Interviewer: The target is the probable chemoreceptor glutamine deamidase CheD from Desulfobotulus.

Target sequence: MTDNQEILPSYLLRPGFLFIPDEGTVISAVLGSCVAVALFDRKNKKGGMNHFLYPHAPDAKNATTFYGNVATSTLIRIFLKEQPSRKHLEAMIFGGAVHASMPQAQKVAEKNINIAQSLLEKAGITVSVADTGGNRGRKVIFDTLSGESLVYRVERLRSGDWYPYEGMR

Starting minibinder sequence: MENLYQYKDNGGGEVQSNNPDTFAEMVLILALFRAEVEVSEEEKERLIKEFIEKIKDVEDPEEIYRKAEEFVEEYLK

Predicted structure:
């Protein structure tokens, strides 16, 4: 009898979304200048992930998960409620690349990385993986049951995958 | 993905979960952000429990979102 593997549902996490599944799920994301933060609770075997475009909401009225300060704070709060000691939590940060043809995105990409890192540090959550920056896009796969992630560097992304600003408004 | 609760507002962001309580909690946290409300963890837990009970019969995610905004407005009065 061959038992190959347990097949988990999969989900493509689009820019601006924050997803926290109730069951083990394989979450994927395509990242250019956007940043994704994943959180994993080793004790309860649960994870969640965001995918944000800008570092800070322009004002409180427009606070959405499009913005890293909102999306990451929300993600952290949900997991801290279940694990207030933090010792069973780990975080991963991905993205923030700048394509050579779009150098004007450098500042936004850097600030996206910084807000993710800053908020996780303030929350006392260990960042076990930081795969950020550079000039190549990424495809990220995060398994919320195991806490494992895979990162693929890609040579070509569609323009909307690099900088999904207009298509998401 | 079955039983996915999700909401996309005019600002573009969206919270998603196939756990209705987790979805409602995220929606309420967003409403608190927008109203610039900072509360203790104890008060937040109380608000979350009260809100989830208030919307227990609401199935439409957009209505849950609107009710979260109303809930926070009432809290601030």
């Amino acid at each position: 009898m061959t038992d190959n593997q347990e097949i988990l549902p999969s989900y493509l996490l689009r820019p601006g979304f924050l997803f926290i599944p109730d069951e083990g799920t394989v979450i994927s994301a395509v990242l250019g200048s956007c940043v994704a933060v994943a959180l994993f609770d080793r004790k309860n075997k649960k994870g969640g992930m965001n995918h944000f475009l800008y570092p800070h909401a322009p004002d409180a009225k427009n606070a959405t998960t499009f913005y890293g300060n909102v999306a990451t704070s929300t993600l952290i709060r949900i997991f801290l409620k279940e694990q207030p000691s933090r010792k069973h939590l780990e975080a991963m940060i991905f993205g923030g690349a700048v394509h050579a043809s779009m150098p004007q995105a450098q500042k936004v990409a850097e600030k996206n990385i910084n807000i993710a890192q800053s908020l996780l540090e303030k929350a006392g959550i260990t960042v076990s993986v930081a795969d950020t920056g550079g000039n190549r896009g990424r495809k990220v796969i995060f398994d919320t049951l195991s806490g494992e992630s895979l990162v693929y560097r890609v040579e070509r992304l569609r323009s909307g995958d690099w900088y999904p600003y207009e298509g998401m408004r | 993905m079955e039983n996915l609760y999700q909401y996309k507002d005019n600002g573009g962001g969206e919270v998603q979960s196939n756990n209705p309580d987790t979805f409602a909690e995220m929606v309420l946290i967003l409403a608190l952000f927008r109203a610039e409300v900072e509360v203790s963890e104890e008060e937040k837990e109380r608000l979350i429990k009260e809100f989830i009970e208030k919307i227990k019969d609401v199935e439409d995610p957009e209505e849950i979102y609107r009710k979260a905004e109303e809930f926070v407005e009432e809290y601030l009065k």

All structures and binding outcomes here are computed predictions, not measurements.

What's the verdict on T22Y?

Designer: Unfavourable, with far weaker predicted binding. The binder's Thr22, in the first helix, rests against target Ile20. Tyrosine keeps that contact and also reaches target Ile78 and Glu82, but binder Leu4 loses target Phe19. The ring may be too bulky to fit without shifting the binder, and threonine stays.

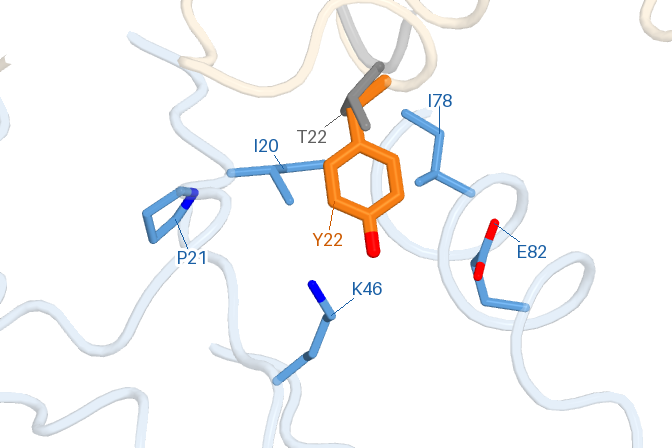
T22Y near target Ile20, Ile78 and Glu82, with the old side chain gray, the new one orange and target residues blue. Dashes in these pictures mark polar contacts in a single prediction; only those that persist from model to model count as bonds in the text.

Interviewer: How does binding shift, if at all, with Q16W?

Designer: It shifts sharply downward in the prediction. Gln16, on the binder's second strand, pairs its backbone with target Leu18 and Ile20. It also hydrogen-bonds to target Tyr11 and lies against Tyr11, Phe17 and Phe19. With tryptophan, the binder cannot be placed reliably, perhaps because the large ring crowds those aromatics and disrupts the pairing.

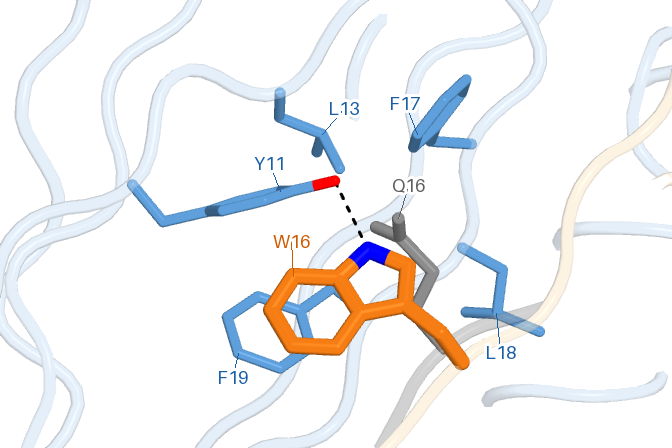
Q16W beside target Tyr11, Phe17 and Phe19.

Interviewer: Is it true that E41D leaves binding unaffected?

Designer: No, predicted binding rises. From the binder's second helix, either acid forms a salt bridge with target Arg77. Binder Met1 gains a contact with target Tyr11, but the contacts don't clearly explain the improvement. This design becomes the parent sequence, the basis for further substitutions and comparisons.

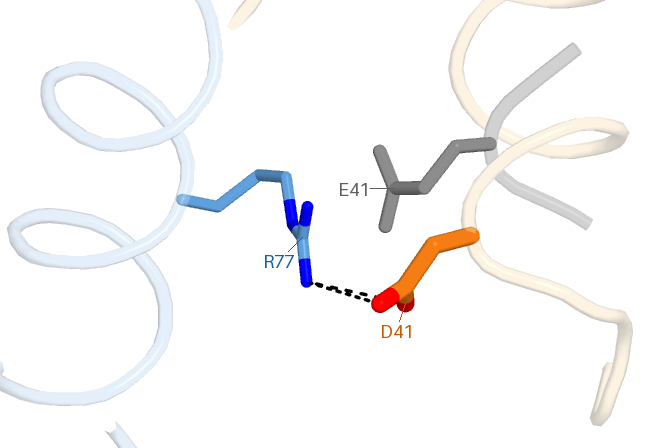
E41D beside target Arg77.

Interviewer: Any binding penalty from E14F?

Designer: Yes, a large predicted penalty. The binder's Glu14, on the second strand, makes backbone hydrogen bonds to target Gly16, Leu18 and Thr65 and leans on Phe17. Phenylalanine preserves all of this, so the contacts leave the drop unexplained. The parent sequence keeps glutamate.

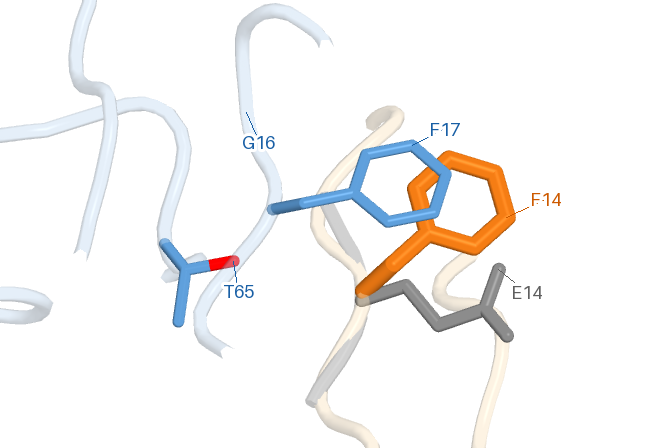
E14F among target Gly16, Phe17 and Thr65.

Interviewer: How does Q16S alter the way the binder recognises the target?

Designer: Modelled recognition improves. Serine gives up glutamine's packing against the target's aromatics but keeps the Tyr11 hydrogen bond and the strand pairing. Elsewhere, binder Leu30 meets target Thr65 and binder Asp41 adds a backbone hydrogen bond to target Arg77, while binder Arg34 loses its bond to target Ala63. The pairing seems to matter more than side-chain packing here. Q16S joins the parent sequence.

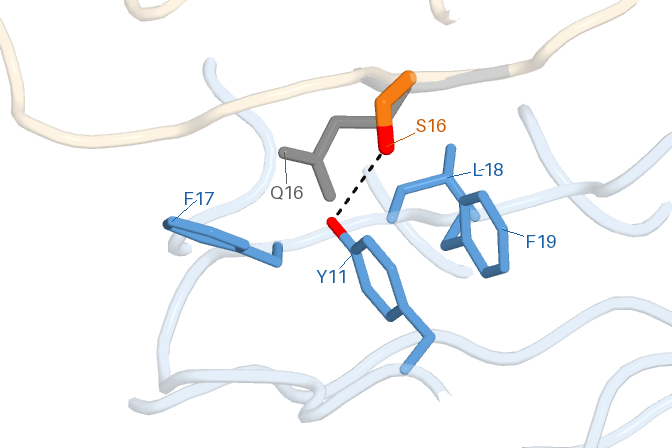
Q16S beside target Tyr11, Phe17, Leu18 and Phe19.

Interviewer: What's the verdict on E36G?

Designer: Neutral, with predicted binding about the same. Glu36, in a binder loop, touches target Ala60, which glycine hardly reaches. That contact looks dispensable, but the substitution offers no gain and isn't kept.

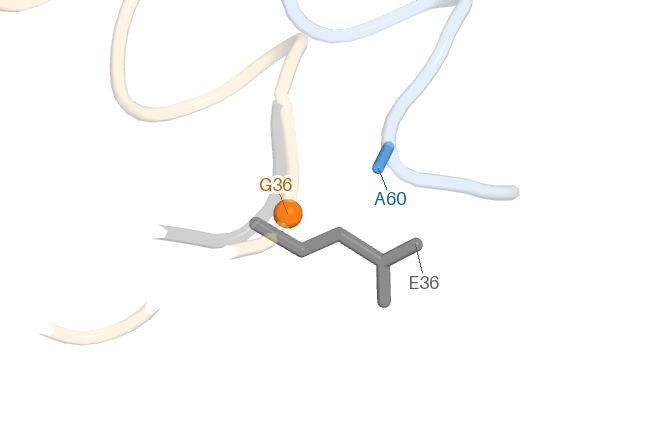
E36G beside target Ala60.

Interviewer: Does binding shift with N18Y?

Designer: It is predicted to fall steeply. Asn18, in the loop after the binder's second strand, sits against target Asp22 and hydrogen-bonds to its backbone. The tyrosine design has no dependable docking arrangement. A compact amide probably suits this close approach to the backbone better than a long aromatic group.

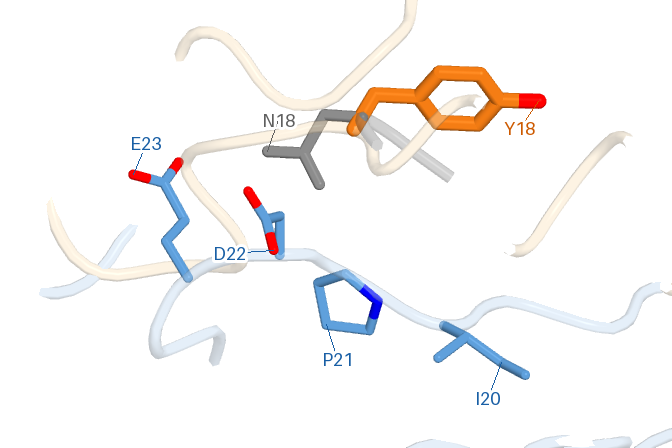
N18Y laid onto the earlier design's pose, near target Pro21, Asp22 and Glu23.

Interviewer: Would K44W leave binding unaffected?

Designer: No, computed binding rises. Both residues lie against target Arg77 from the binder's second helix, but tryptophan replaces a positive charge with an aromatic face, plausibly a better neighbour for arginine. Binder Val39 gains a backbone hydrogen bond to that arginine, and binder Arg34 regains target Ala63. Meanwhile, binder Glu25 loses its salt bridge to target Lys81, and binder Met26 loses target Thr74 and Ile78. K44W is carried forward.

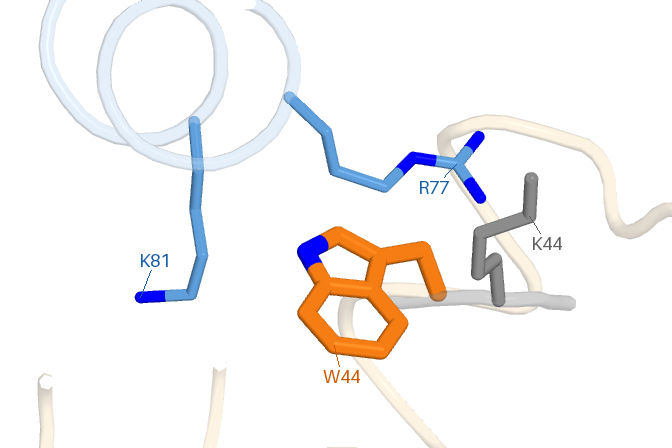
K44W near target Arg77 and Lys81.

Interviewer: Any binding penalty from G13Y?

Designer: Yes, the prediction shows a penalty. Gly13, on the binder's second strand, only grazes the target. Tyrosine settles against target Thr64 and Phe66, while binder Asp9 loses its own contact with Thr64. The ring may displace more useful packing than it adds, and glycine stays.

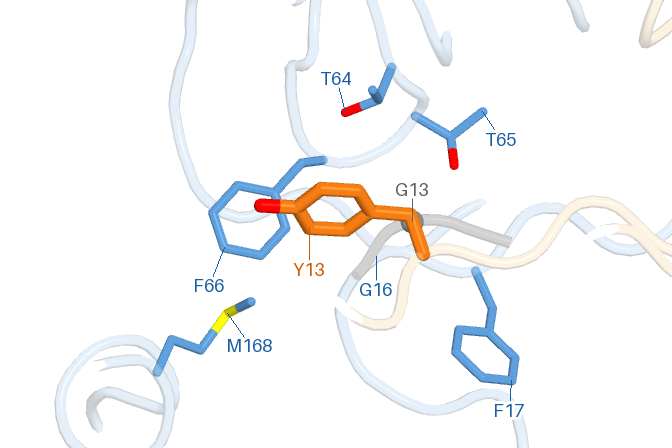
G13Y near target Thr64, Thr65 and Phe66.

Interviewer: How does S16E alter recognition?

Designer: Predicted recognition is essentially unchanged. In the current parent sequence, Ser16 touches target Phe19. Glutamate instead contacts target Tyr11 and Phe17 and hydrogen-bonds to Tyr11, with the backbone pairing intact. Smallness alone therefore can't explain serine's earlier advantage, and the position seems to accept several polar residues. Serine remains.

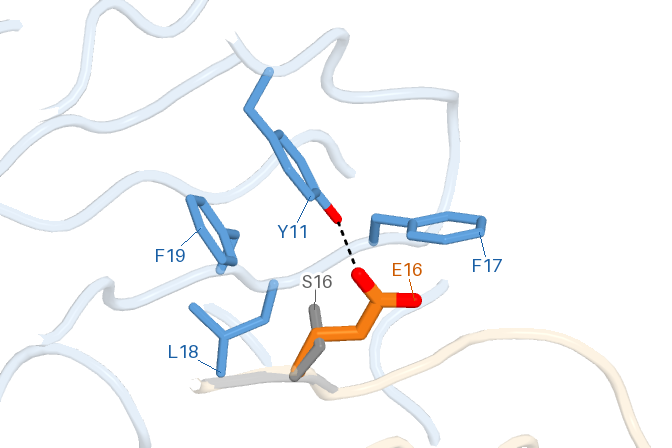
S16E beside target Tyr11, Phe17 and Phe19.

Interviewer: And the verdict on V15L?

Designer: Neutral, as modelled binding holds steady. Both residues pack from the binder's second strand against target Leu18, although some helix contacts rearrange. Either aliphatic side chain appears adequate to cover that hydrophobic spot, and valine is retained.

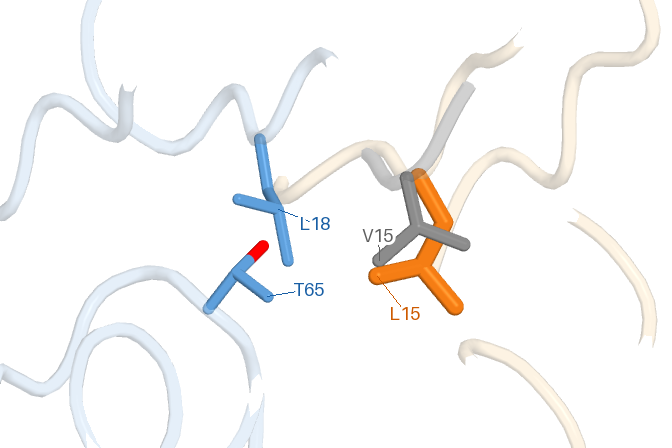
V15L near target Leu18 and Thr65.

Interviewer: Can you tell me how binding shifts, if at all, with E25H?

Designer: It shifts downward in the prediction. Glu25, in the binder's first helix, contacts target Ile78, and histidine also reaches Lys81. Binder Glu45 gains a salt bridge with that lysine, but binder Asp41 loses its bridge to target Arg77, and binder Met26 leaves target Leu18. The cost may come from these rearrangements around the ring. The substitution is dropped.

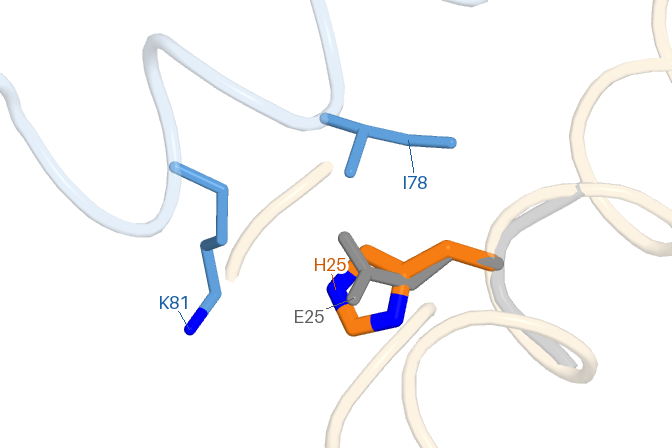
E25H beside target Ile78 and Lys81.

Interviewer: Is it true that S17V makes no difference to binding?

Designer: No, predicted binding drops greatly. Ser17 ends the binder's second strand with a hydrogen bond to the backbone of target Ile20. With valine, the binder's placement becomes uncertain. Valine is branched and lacks a hydroxyl, so lost hydrogen bonding, crowding or both could be responsible.

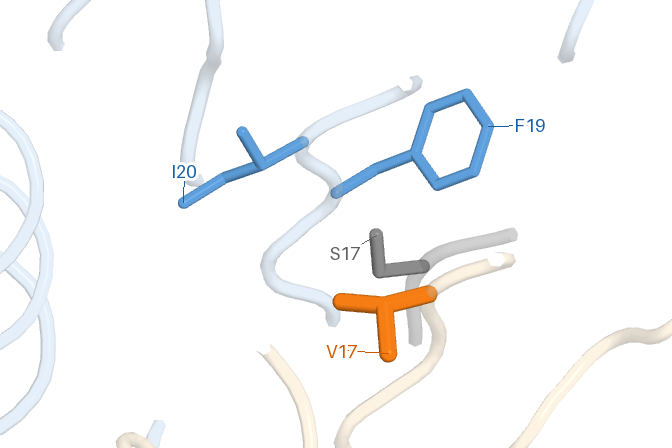
S17V beside target Phe19 and Ile20.

Interviewer: Any penalty from F33A?

Designer: None is predicted, and no bonus either. Phe33, in the binder's first helix, covers target Val70 and Ser73, whereas alanine merely brushes target Ala60 and Ala63. Losing the whole ring so cheaply suggests that this patch contributes little. The parent sequence is unchanged.

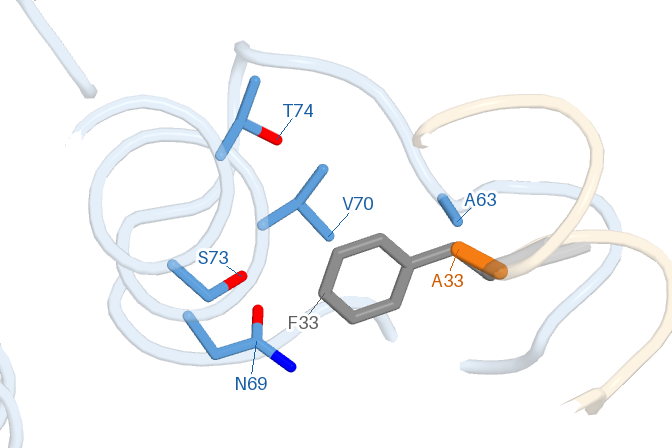
F33A near target Ala63, Val70 and Ser73.

Interviewer: What does E25S do to recognition?

Designer: Computed recognition stays about level. Serine, like glutamate, touches target Ile78. The binder apparently needs neither charge nor length at this position, which fits the idea that histidine's ring is what it accommodates poorly. Glutamate stays.

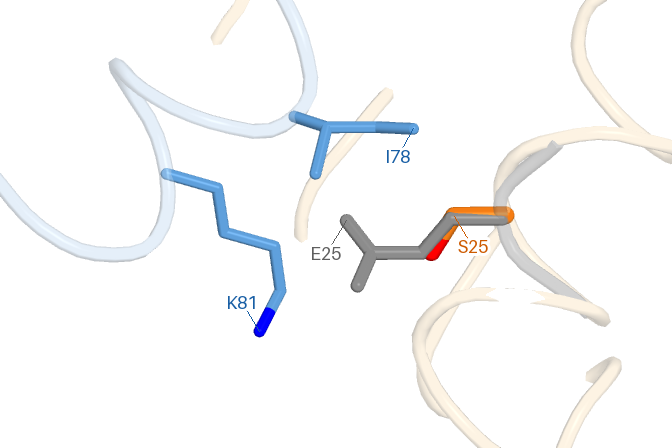
E25S beside target Ile78 and Lys81.

Interviewer: What's the verdict on the reversal, D41E?

Designer: Neutral, with no clear change in predicted binding. The binder's Asp41 forms a salt bridge with target Arg77, while glutamate now only skims target Arg77 and Leu80. Aspartate is kept, but its earlier advantage seems to depend on context. Perhaps the bridge matters less once binder Trp44 lies against the arginine.

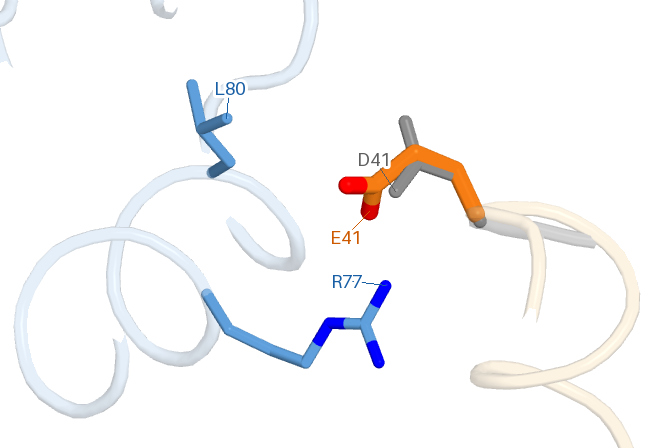
D41E near target Arg77 and Leu80.

Interviewer: Does binding shift with F33M?

Designer: It doesn't shift appreciably in the prediction. Methionine covers target Val70 and Ser73 as phenylalanine does. Together with the alanine design, this points to a permissive position, and the binder keeps Phe33.

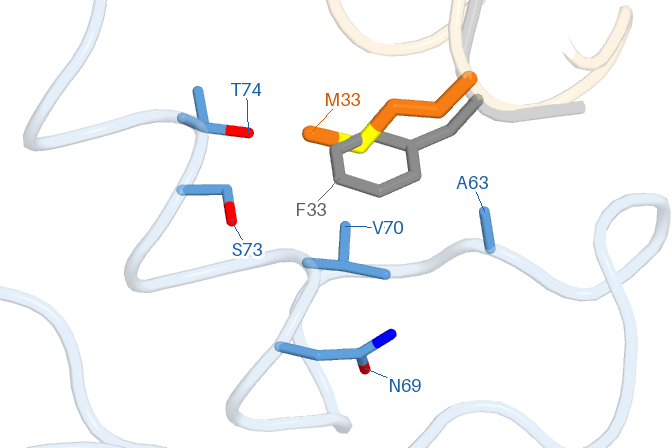
F33M near target Val70 and Ser73.

Interviewer: Would R34Q leave binding unaffected?

Designer: Yes, predicted binding is essentially unaffected. Arg34, in the binder's first helix, rests on target Ala63 and hydrogen-bonds to its backbone. Glutamine loses the packing but supplies the bond, so the positive charge looks unnecessary. The substitution isn't adopted.

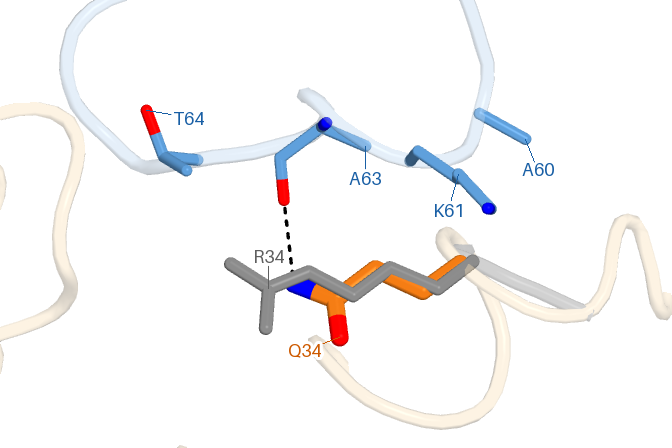
R34Q near target Ala60, Lys61 and Ala63.

Interviewer: Which design comes out best overall?

Designer: The one carrying Q16S+E41D+K44W. Its predicted binding is far better than the starting design's, and its interface is modelled with confidence.

Final sequence: MENLYQYKDNGGGEVSSNNPDTFAEMVLILALFRAEVEVSDEEWERLIKEFIEKIKDVEDPEEIYRKAEEFVEEYLK

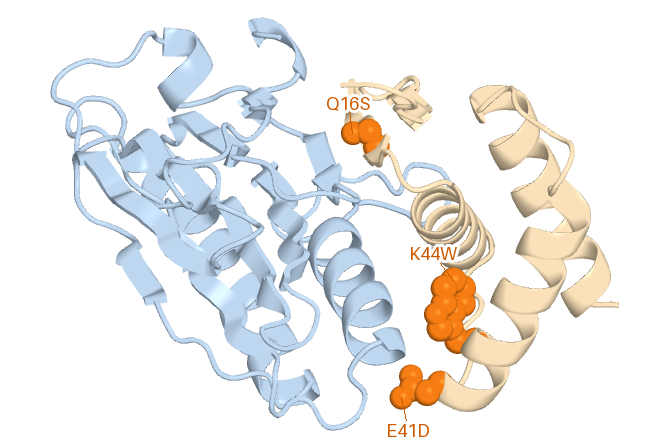
The final complex, with the target pale blue, the binder pale orange and the side chains of Q16S+E41D+K44W as orange spheres.

Interviewer: What does this target want from a binder?

Designer: The predictions favour a strand whose positions 14 and 16 pair with the backbone of target Gly16, Leu18 and Ile20. Along that stretch of the binder, they favour glycine at 13, glutamate over phenylalanine at 14, valine or leucine at 15, and serine or glutamate at 16. Compact polar residues follow, with binder Ser17 hydrogen-bonding to target Ile20, and binder Asn18 and Asn19 to target Asp22.

Facing target Arg77, they prefer tryptophan to lysine at binder position 44, with a context-dependent benefit from aspartate at 41. Binder Thr22, Met26 and Ile29 cover the hydrophobic surface around target Leu18, Ile20 and Ile78, although no substitution probes 26 or 29. Binder positions 33, 34 and 36 look tolerant, and 25 accepts serine but fares worse with histidine.

The predictions disfavour valine at binder position 17 and large aromatics at 13, 14, 16, 18 and 22, even where a ring adds contacts.